Scientist: A leucine in one loop of the target offers both its greasy side chain and its backbone to a nanobody. The protein is a mannose-1-phosphate guanylyltransferase from Bacteroidota, possibly just one domain of it.

The target sequence is: MQSRIMYIEHKTDQNDRGEAWIGMVEFSKSGQTVYFNGHAYKKLKSGGTVGNFYDIESEDEFWISGVKKNRQDRHWAGSGKIKIEKAIIEEYLNIVDFSELDEQHYELGEPDRTDKRKFLEIENEKIE

The starting nanobody is: EVQLVESGGGLVQAGGSLRLSCVASGIGANINAMAWYRQPPGNERDWVATILGSLKSYADSVKGRFTVSRDNAKNTLYLQMNSLEPEDTATYYCWDYKQKIWGQGTLVTVSS

The two are predicted to dock like this:
């Protein structure tokens, strides 16, 4: 499985203040599904209203992108703290060119474990 | 080249307080991106607190009792531990995220 540090922001009905993370996501082989924080997100083929992925359970739209080196990750100039996954702090500090963060813009968090088998079973039920 | 040395551990009664220090030395030493961990006897190391620039974060078990801070002039990271409980008994380590190094640890024993 491919994994990568990404930025994930909840967009539907959030007025650009949606919950946002910097964390280690896992990709499906096709790259069309992203697994993170207990959820599976599928890429929107034709673009969405506000995001580029949707949560397959809630159908809410999300913005998922690479992490920006200038720390301007919020989509559409939104606001609210960004949660950094505690387990990836070392790798995050090596990827982006900064060594200092602040409490006004960031907090640390632990994302929920994602059970990918739960979502593979849901997808397989639609094969026929 | 960077070394971390913890100090300030000891024996304290439940309800007491201790302040731990972690001094960073060597070429390129700084204390901007640091953490405290602890290893209770017979257990694995547990995360206690992180300081990244001005961002401070704590494990749920120590919130409100422990405070992490730094003195940049002394290249020293502190952990102020108040309202200590026997479950806080552990060897406490500082960790440097950038250099990926541990200190040697300082033992804290909290008696009932």
């Amino acid at each position: 499985m491919q994994s990568r540090i990404m930025y994930i922001e909840h967009k539907t009905d959030q007025n650009d203040r949606g919950e946002a993370w910097i964390g280690m996501v896992e990709f499906s082989k096709s790259g069309q599904t992203v697994y993170f924080n207990g959820h599976a997100y599928k890429k929107l083929k034709s673009g969405g209203t506000v995001g580029n992925f949707y949560d397959i359970e809630s159908e809410d739209e999300f913005w998922i992108s690479g992490v920006k080196k200038n720390r301007q990750d919020r989509h559409w100039a939104g606001s609210g703290k960004i949660k950094i996954e505690k387990a990836i702090i070392e790798e995050y500090l090596n990827i982006v060119d900064f060594s200092e963060l602040d409490e006004q813009h960031y907090e640390l968090g632990e994302p929920d474990r994602t059970d990918k088998r739960k979502f593979l079973e849901i997808e397989n039920e639609k094969i026929e | 080249e960077v070394q971390l040395v913890e100090s300030g551990g000891g024996l304290v009664q439940a309800g007491g307080s201790l302040r731990l220090s972690c001094v960073a030395s060597g070429i390129g030493a700084n204390i901007n991106a640091m953490a405290w961990y602890r290893q209770p006897p017979g257990n694995e190391r547990d995360w206690v607190a992180t300081i990244l620039g001005s961002l401070k974060s704590y494990a749920d078990s120590v919130k409100g009792r422990f405070t992490v801070s730094r003195d940049n002039a002394k290249n020293t990271l502190y952990l102020q531990m108040n309202s200590l409980e026997p479950e806080d008994t552990a060897t406490y380590y500082c960790w440097d995220y950038k250099q990926k190094i541990w200190g040697q640890g300082t033992l804290v024993t909290v008696s009932s």

Numbering runs sequentially along each chain, without an antibody scheme. How does the nanobody sit?

Colleague: Its CDR2 meets that leucine, target L101, and the strand residues Y106 and L108. CDR3 lies against a target helix bearing I89, E90 and L93. All structures and outcomes here are computed, with no affinity measured. Each step is compared with the template, meaning the best design so far.

Scientist: The first step makes G53->D, L55->I and S57->N, all in CDR2. What happens?

Colleague: Predicted binding is greatly reduced, so the template stands. Binder L55 rests against target L101, D102, E103, Y106 and L108, while G53 grazes L101 and S57 touches L108. The variant has no reliable pose. An aspartate near an acidic loop could be costly, as could reshaping the leucine.

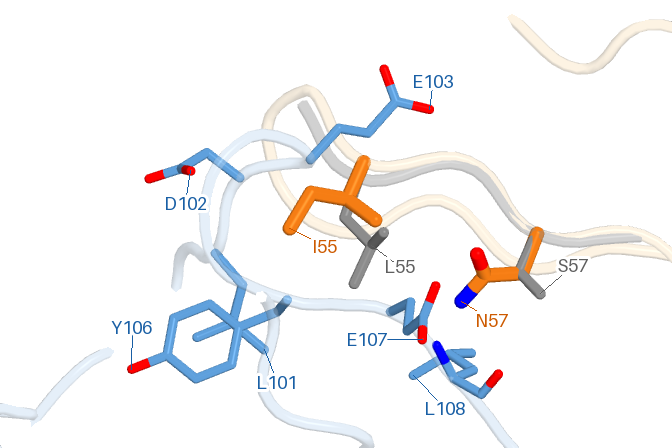
L55->I and S57->N near target L101, Y106 and L108, with old side chains gray, new ones orange and target residues blue. Dashes in these pictures mark polar contacts in a single prediction; some don't hold up in repeat predictions, and the text doesn't count them.

Scientist: What about S54->T in CDR2, with K98->L and K100->R in CDR3?

Colleague: This variant is predicted to bind more tightly and becomes the template. T54 keeps the backbone-to-backbone hydrogen bond with target L101, though serine's additional bond is gone. Binder L98 meets target L93 as lysine did, now without a charge, and R100 lies against target E90, which lysine only brushed. Both CDR3 mutations suit their neighbors chemically, but their shares cannot be separated.

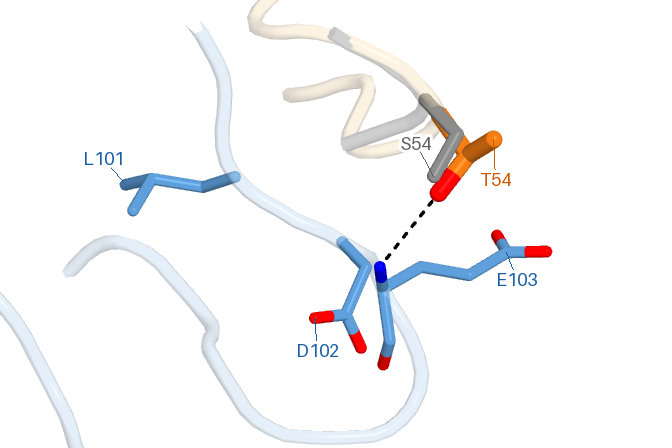
S54->T beside target L101, D102 and E103.

Scientist: Next come N32->D in CDR1, and L52->I and K56->I in CDR2.

Colleague: Predicted binding falls sharply, and none is kept. Binder L52 nestles among target I89, L93 and L101, whereas N32 and K56 have no lasting contacts. No trustworthy pose emerges. The variant is two units more negative, which might matter against an acidic site.

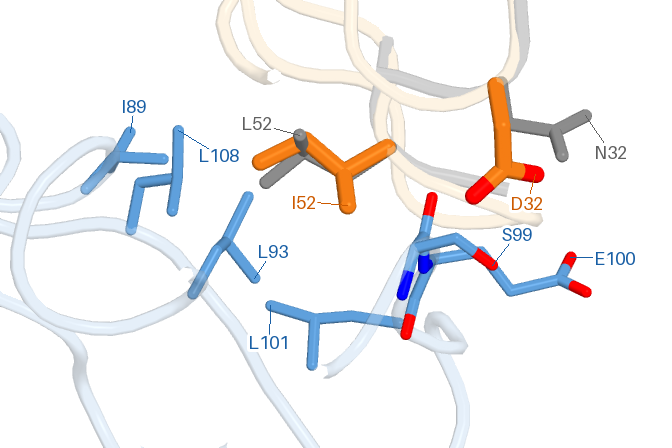
L52->I and N32->D near target I89, L93, E100 and L101.

Scientist: And L52->K and G53->L in CDR2, plus R100->Y in CDR3?

Colleague: That design is predicted to bind much more weakly and is dropped. Its pose is uncertain, so the reasons are inferred. Lysine would bring a charge into the hydrophobic patch that L52 covers, leucine adds bulk beside target L101, and tyrosine removes a positive charge from beside target E90.

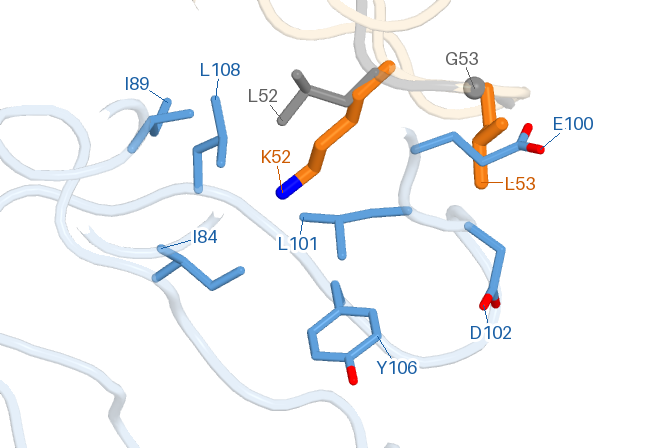
L52->K and G53->L near target I89, L101 and L108.

Scientist: What does L98->D do alone, in CDR3?

Colleague: It greatly reduces predicted binding, so leucine stays. The contact at stake is with target L93, and the variant finds no dependable pose. Leucine, and even the original lysine's stem, offer hydrocarbon to that neighbor. Aspartate is short and charged, and probably cannot substitute.

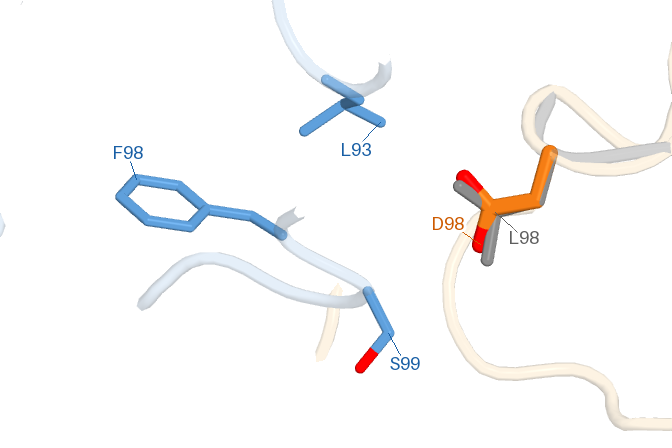
L98->D near target L93, F98 and S99.

Scientist: And N32->D by itself, in CDR1?

Colleague: The predicted loss of binding is large, and the template is unchanged. N32 has no stable contact and the variant cannot be placed with confidence, so contacts do not explain it. Repulsion from nearby target E100 is possible, at least in this version of the nanobody.

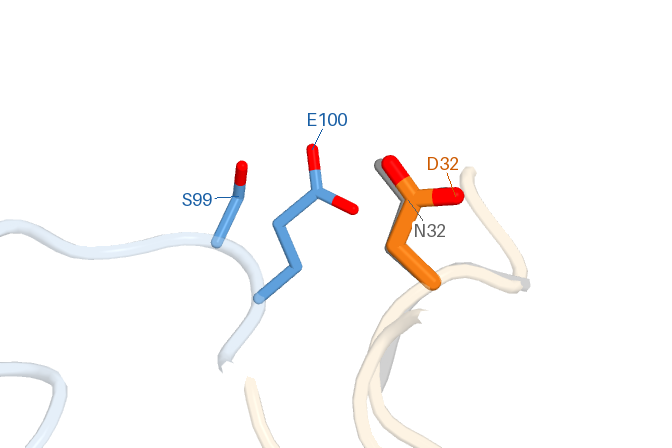
N32->D near target S99 and E100.

Scientist: Suppose N32->D comes with L52->I and S57->D in CDR2.

Colleague: Predicted binding is improved, and all three carry forward. Binder D32 now touches target F98, and I52 contacts I89, F98 and L101, trading L93 for F98. D57 keeps serine's contact with target L108 and adds a hydrogen bond to its backbone. Framework W47 also reaches L108.

The third step shares two of these mutations, so the difference lies in having D57, keeping K56, or both. The new hydrogen bond may anchor a pose that accommodates D32. Evidently a mutation's effect depends on its company.

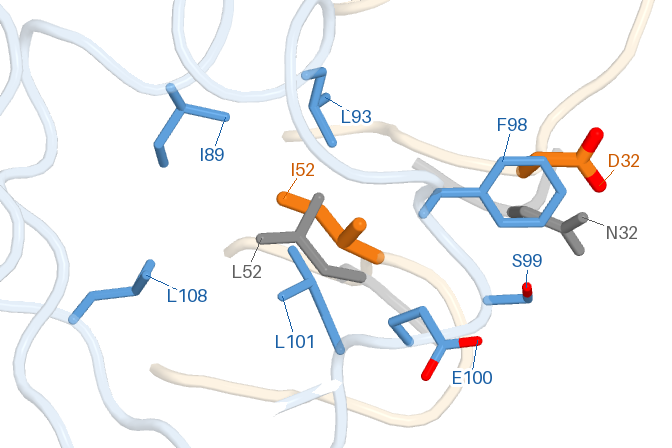
L52->I and N32->D among target I89, L93, F98 and L101.

Scientist: How about I52->K and L55->D in CDR2, with Y97->V in CDR3?

Colleague: Binding is predicted to be far weaker, and the template holds. I52 and L55 both cover target L101, while binder Y97 spreads over target I89, E90 and L93. With no credible new pose, the likely explanation is that two nonpolar contacts become charged while a broad ring shrinks.

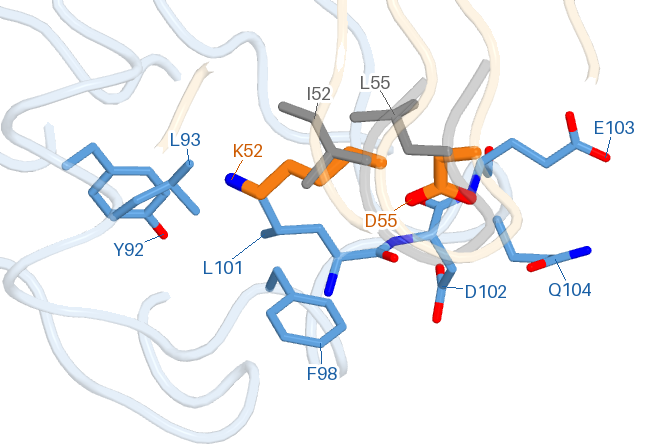
I52->K and L55->D near target L93, F98, L101 and E103.

Scientist: Then G53->D and L55->F in CDR2, and W95->G in CDR3?

Colleague: These are discarded, as predicted binding drops steeply. Binder W95 lies against target E90 and hydrogen-bonds to it, which a glycine has no side chain to do. Phenylalanine may not fit where L55 meets the target loop, and aspartate may crowd target F98 and L101. No convincing pose is available to check.

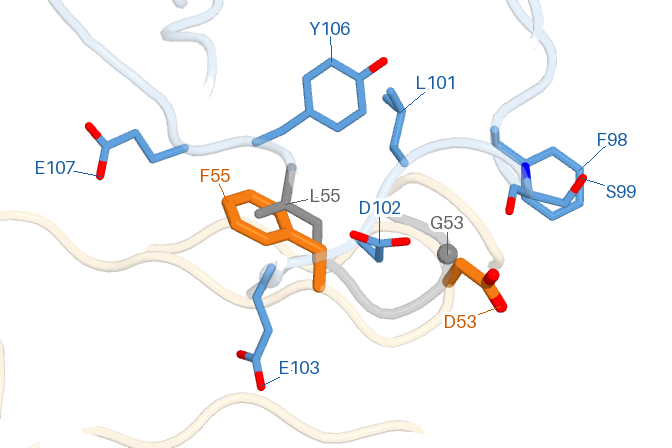
L55->F and G53->D near target F98, L101, E103 and Y106.

Scientist: What follows from Q99->K alone, in CDR3?

Colleague: The nanobody is predicted to bind more tightly, making this the new template. Neither glutamine nor lysine holds a steady contact, although binder I52 gains one with target L93. Direct contacts therefore give no clear reason. The positive charge may attract the acidic surface from a distance, or the loop may settle differently.

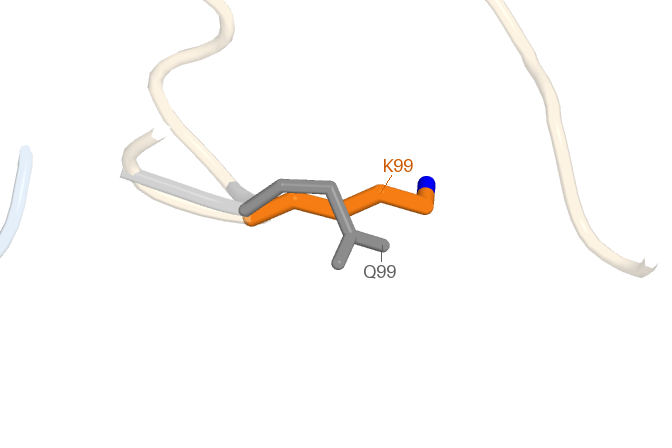
Q99->K, with no target residue close enough to be drawn.

Scientist: Now take G53->M in CDR2, with L98->W and R100->K in CDR3.

Colleague: Predicted binding is much reduced, and they are not retained. The pose shifts: M53 reaches target L93 and E100, binder W98 sits on target E90 instead of L93, and K100 loses hold of E90. Binder T50 and I52 gain target K86 and L55 gains L108, but W47 loses both and D32 leaves target F98. The larger side chains seem to displace the nanobody.

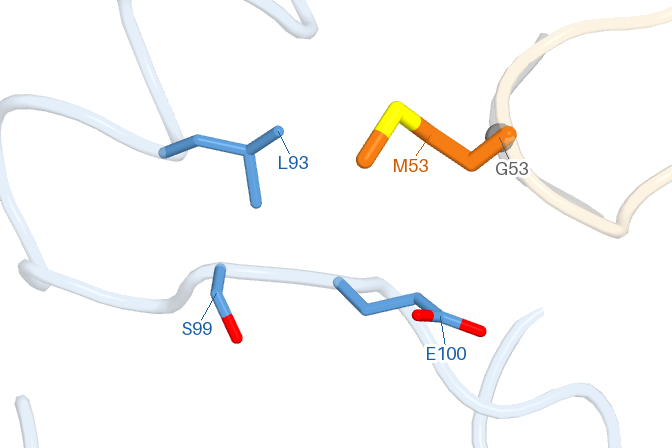
G53->M beside target L93, S99 and E100.

Scientist: What of L55->K in CDR2, with W95->K and L98->M in CDR3?

Colleague: The variant is set aside, since it is predicted to bind far more weakly. Its placement is unresolved. Lysines might seem suited to target E90 and E103, but W95 and L55 also supply shaped nonpolar surfaces that a flexible chain may not reproduce. Methionine's effect on the contact with target L93 is unknown.

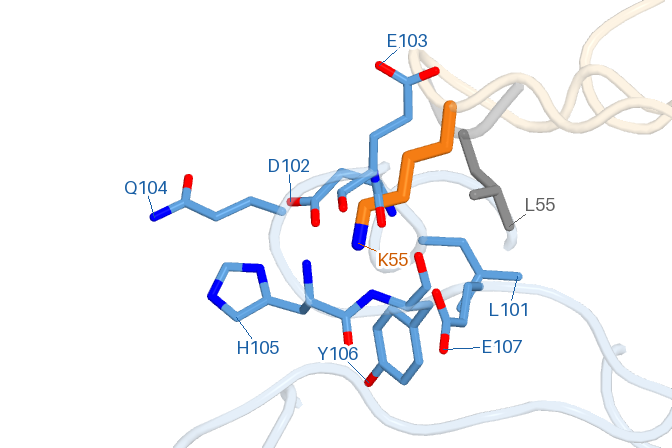
L55->K near target L101, D102, E103 and Y106.

Scientist: And D32->W in CDR1, with I52->Y and L55->V in CDR2?

Colleague: Here predicted binding suffers heavily, leaving the template in place. D32 touches target F98, and I52 fits among I89, L93, F98 and L101. Two large rings could overfill that space, while valine may fall short of target Y106. Without a reliable pose, these remain guesses.

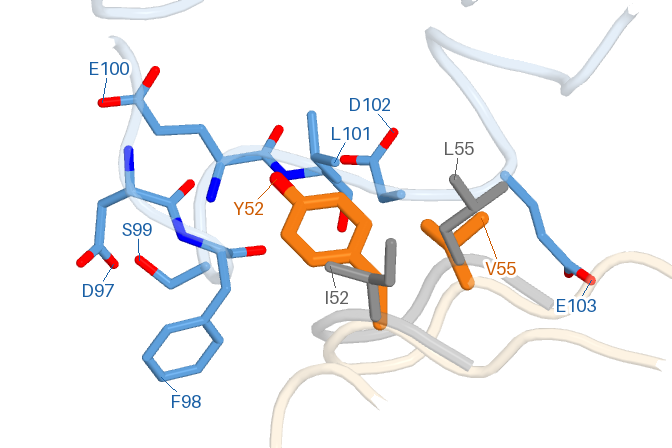
I52->Y and L55->V near target F98, L101 and E103.

Scientist: Consider T50->A in CDR2, with Y97->H and R100->K in CDR3.

Colleague: A much weaker interaction is predicted, so none is adopted. T50 touches target L108, Y97 covers the helix, and R100 meets target E90. Each replacement is smaller and plausibly gives up surface, though the variant's own contacts cannot be trusted.

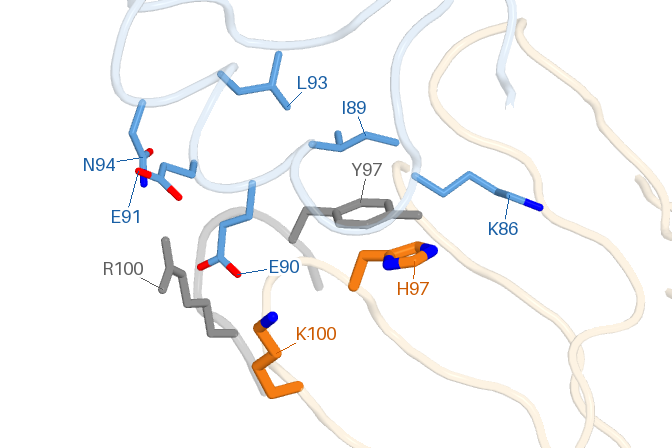
Y97->H and R100->K near target I89, E90 and L93.

Scientist: What happens with K56->N and D57->Y in CDR2, and L98->V in CDR3?

Colleague: Predicted binding is strongly reduced, and the template remains. No firm pose results. Tyrosine probably cannot make D57's short-range bond to the backbone of target L108. Asparagine removes a positive charge that skims target E103, and valine has less reach toward target L93.

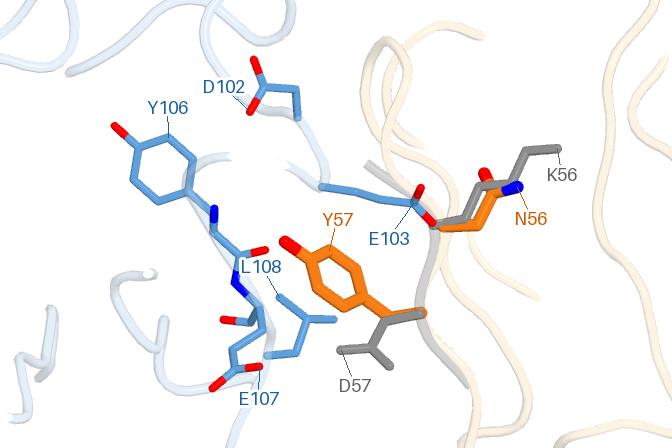
D57->Y and K56->N near target E103, Y106 and L108.

Scientist: And G28->N and D32->N in CDR1, with R100->K in CDR3?

Colleague: This one is also predicted to bind much more weakly and is left behind. Binder position 28 still makes no steady contact, N32 still touches target F98, and K100 still meets E90. Elsewhere, binder Y97 loses target L93, and L55 takes over L108 from W47. Such modest changes hardly explain so large a drop.

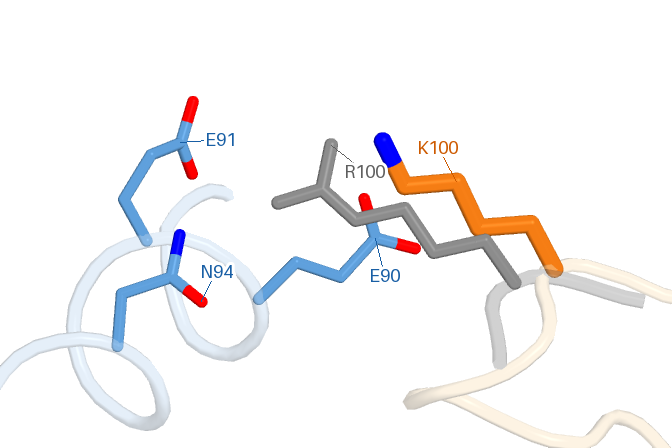
R100->K beside target E90, E91 and N94.

Scientist: How do T50->V in CDR2, and W95->K and R100->N in CDR3, fare?

Colleague: They bring a large fall in predicted binding and are not carried on. K95 forms a salt bridge with target E90, replacing tryptophan's hydrogen bond and packing. However, N100 only grazes E90 and V50 only grazes target L108. Binder L55 gains L108, but W47 loses it and D57's hydrogen bond disappears. One salt bridge apparently cannot offset these losses.

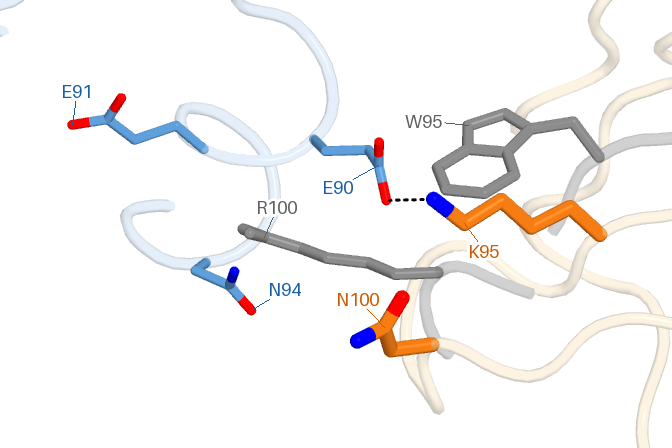
R100->N and W95->K beside target E90, E91 and N94.

Scientist: What about D32->N in CDR1, K56->I in CDR2 and L98->K in CDR3?

Colleague: Predicted binding is far weaker, so the template is kept. Binder K98 touches target L93 and F98, hydrogen-bonds to both backbones and forms a salt bridge with target D97. Binder I52, T54 and L55 also gain contacts. Yet N32 and I52 leave target F98, I56 misses E103, W47 loses L108 and L55 loses D102. The new polar bonds may not repay the disturbed packing and the water they displace.

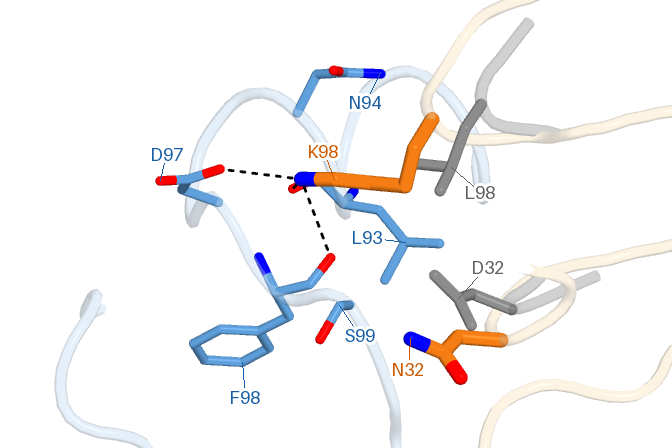
L98->K and D32->N near target L93, D97, F98 and S99.

Scientist: And I52->M and L55->Q in CDR2, with R100->K in CDR3?

Colleague: Predicted binding is greatly reduced, and the mutations are dropped. The pose is again doubtful. Methionine is more flexible than I52 in the hydrophobic patch, glutamine puts a polar group where L55 covers target L101 and Y106, and lysine offers target E90 a smaller tip than arginine.

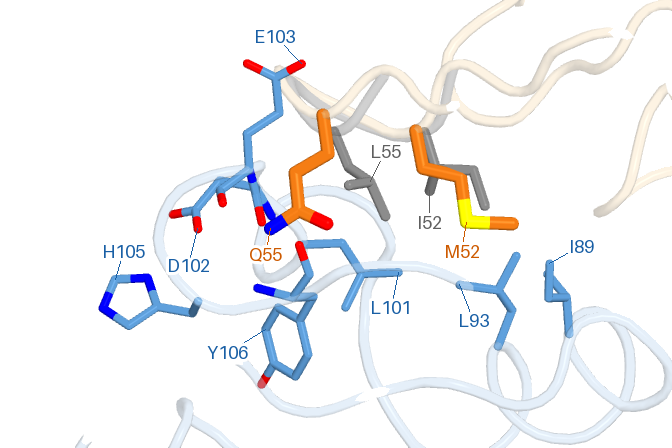
I52->M and L55->Q near target I89, L93, L101 and Y106.

Scientist: Which design is best overall?

Colleague: The template carrying N32->D, L52->I, S54->T, S57->D, K98->L, Q99->K and K100->R. It has a confidently modelled interface and is predicted to bind much more tightly than the start.

Its sequence is: EVQLVESGGGLVQAGGSLRLSCVASGIGANIDAMAWYRQPPGNERDWVATIIGTLKDYADSVKGRFTVSRDNAKNTLYLQMNSLEPEDTATYYCWDYLKRIWGQGTLVTVSS

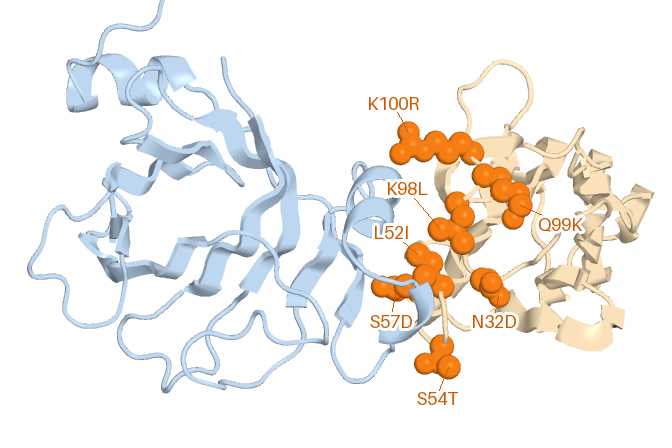
The final complex, with the target pale blue, the binder pale orange and side chains that differ from the start as orange spheres.

Scientist: So what does this target want from a binder?

Colleague: The predictions favor medium-sized aliphatic side chains on its hydrophobic patch: binder I52 among target I89, L93, F98 and L101, L55 over L101 and Y106, and L98 on L93. Binder T54 and D57 hydrogen-bond to the backbones of target L101 and L108, with W47 and T50 also covering L108. At target E90, they favor the broad rings of binder W95 and Y97 alongside R100. Binder K99 helps without steady contact, whereas D32, on target F98, is favored only in combination.

They disfavor aspartate at binder position 98 and, more tentatively because those mutations come in groups, any side chain at 53, charge or extra bulk at 52, replacing L55, and shrinking 95, 97 or 100. Above all, the predictions discourage trading the existing packing for a new salt bridge.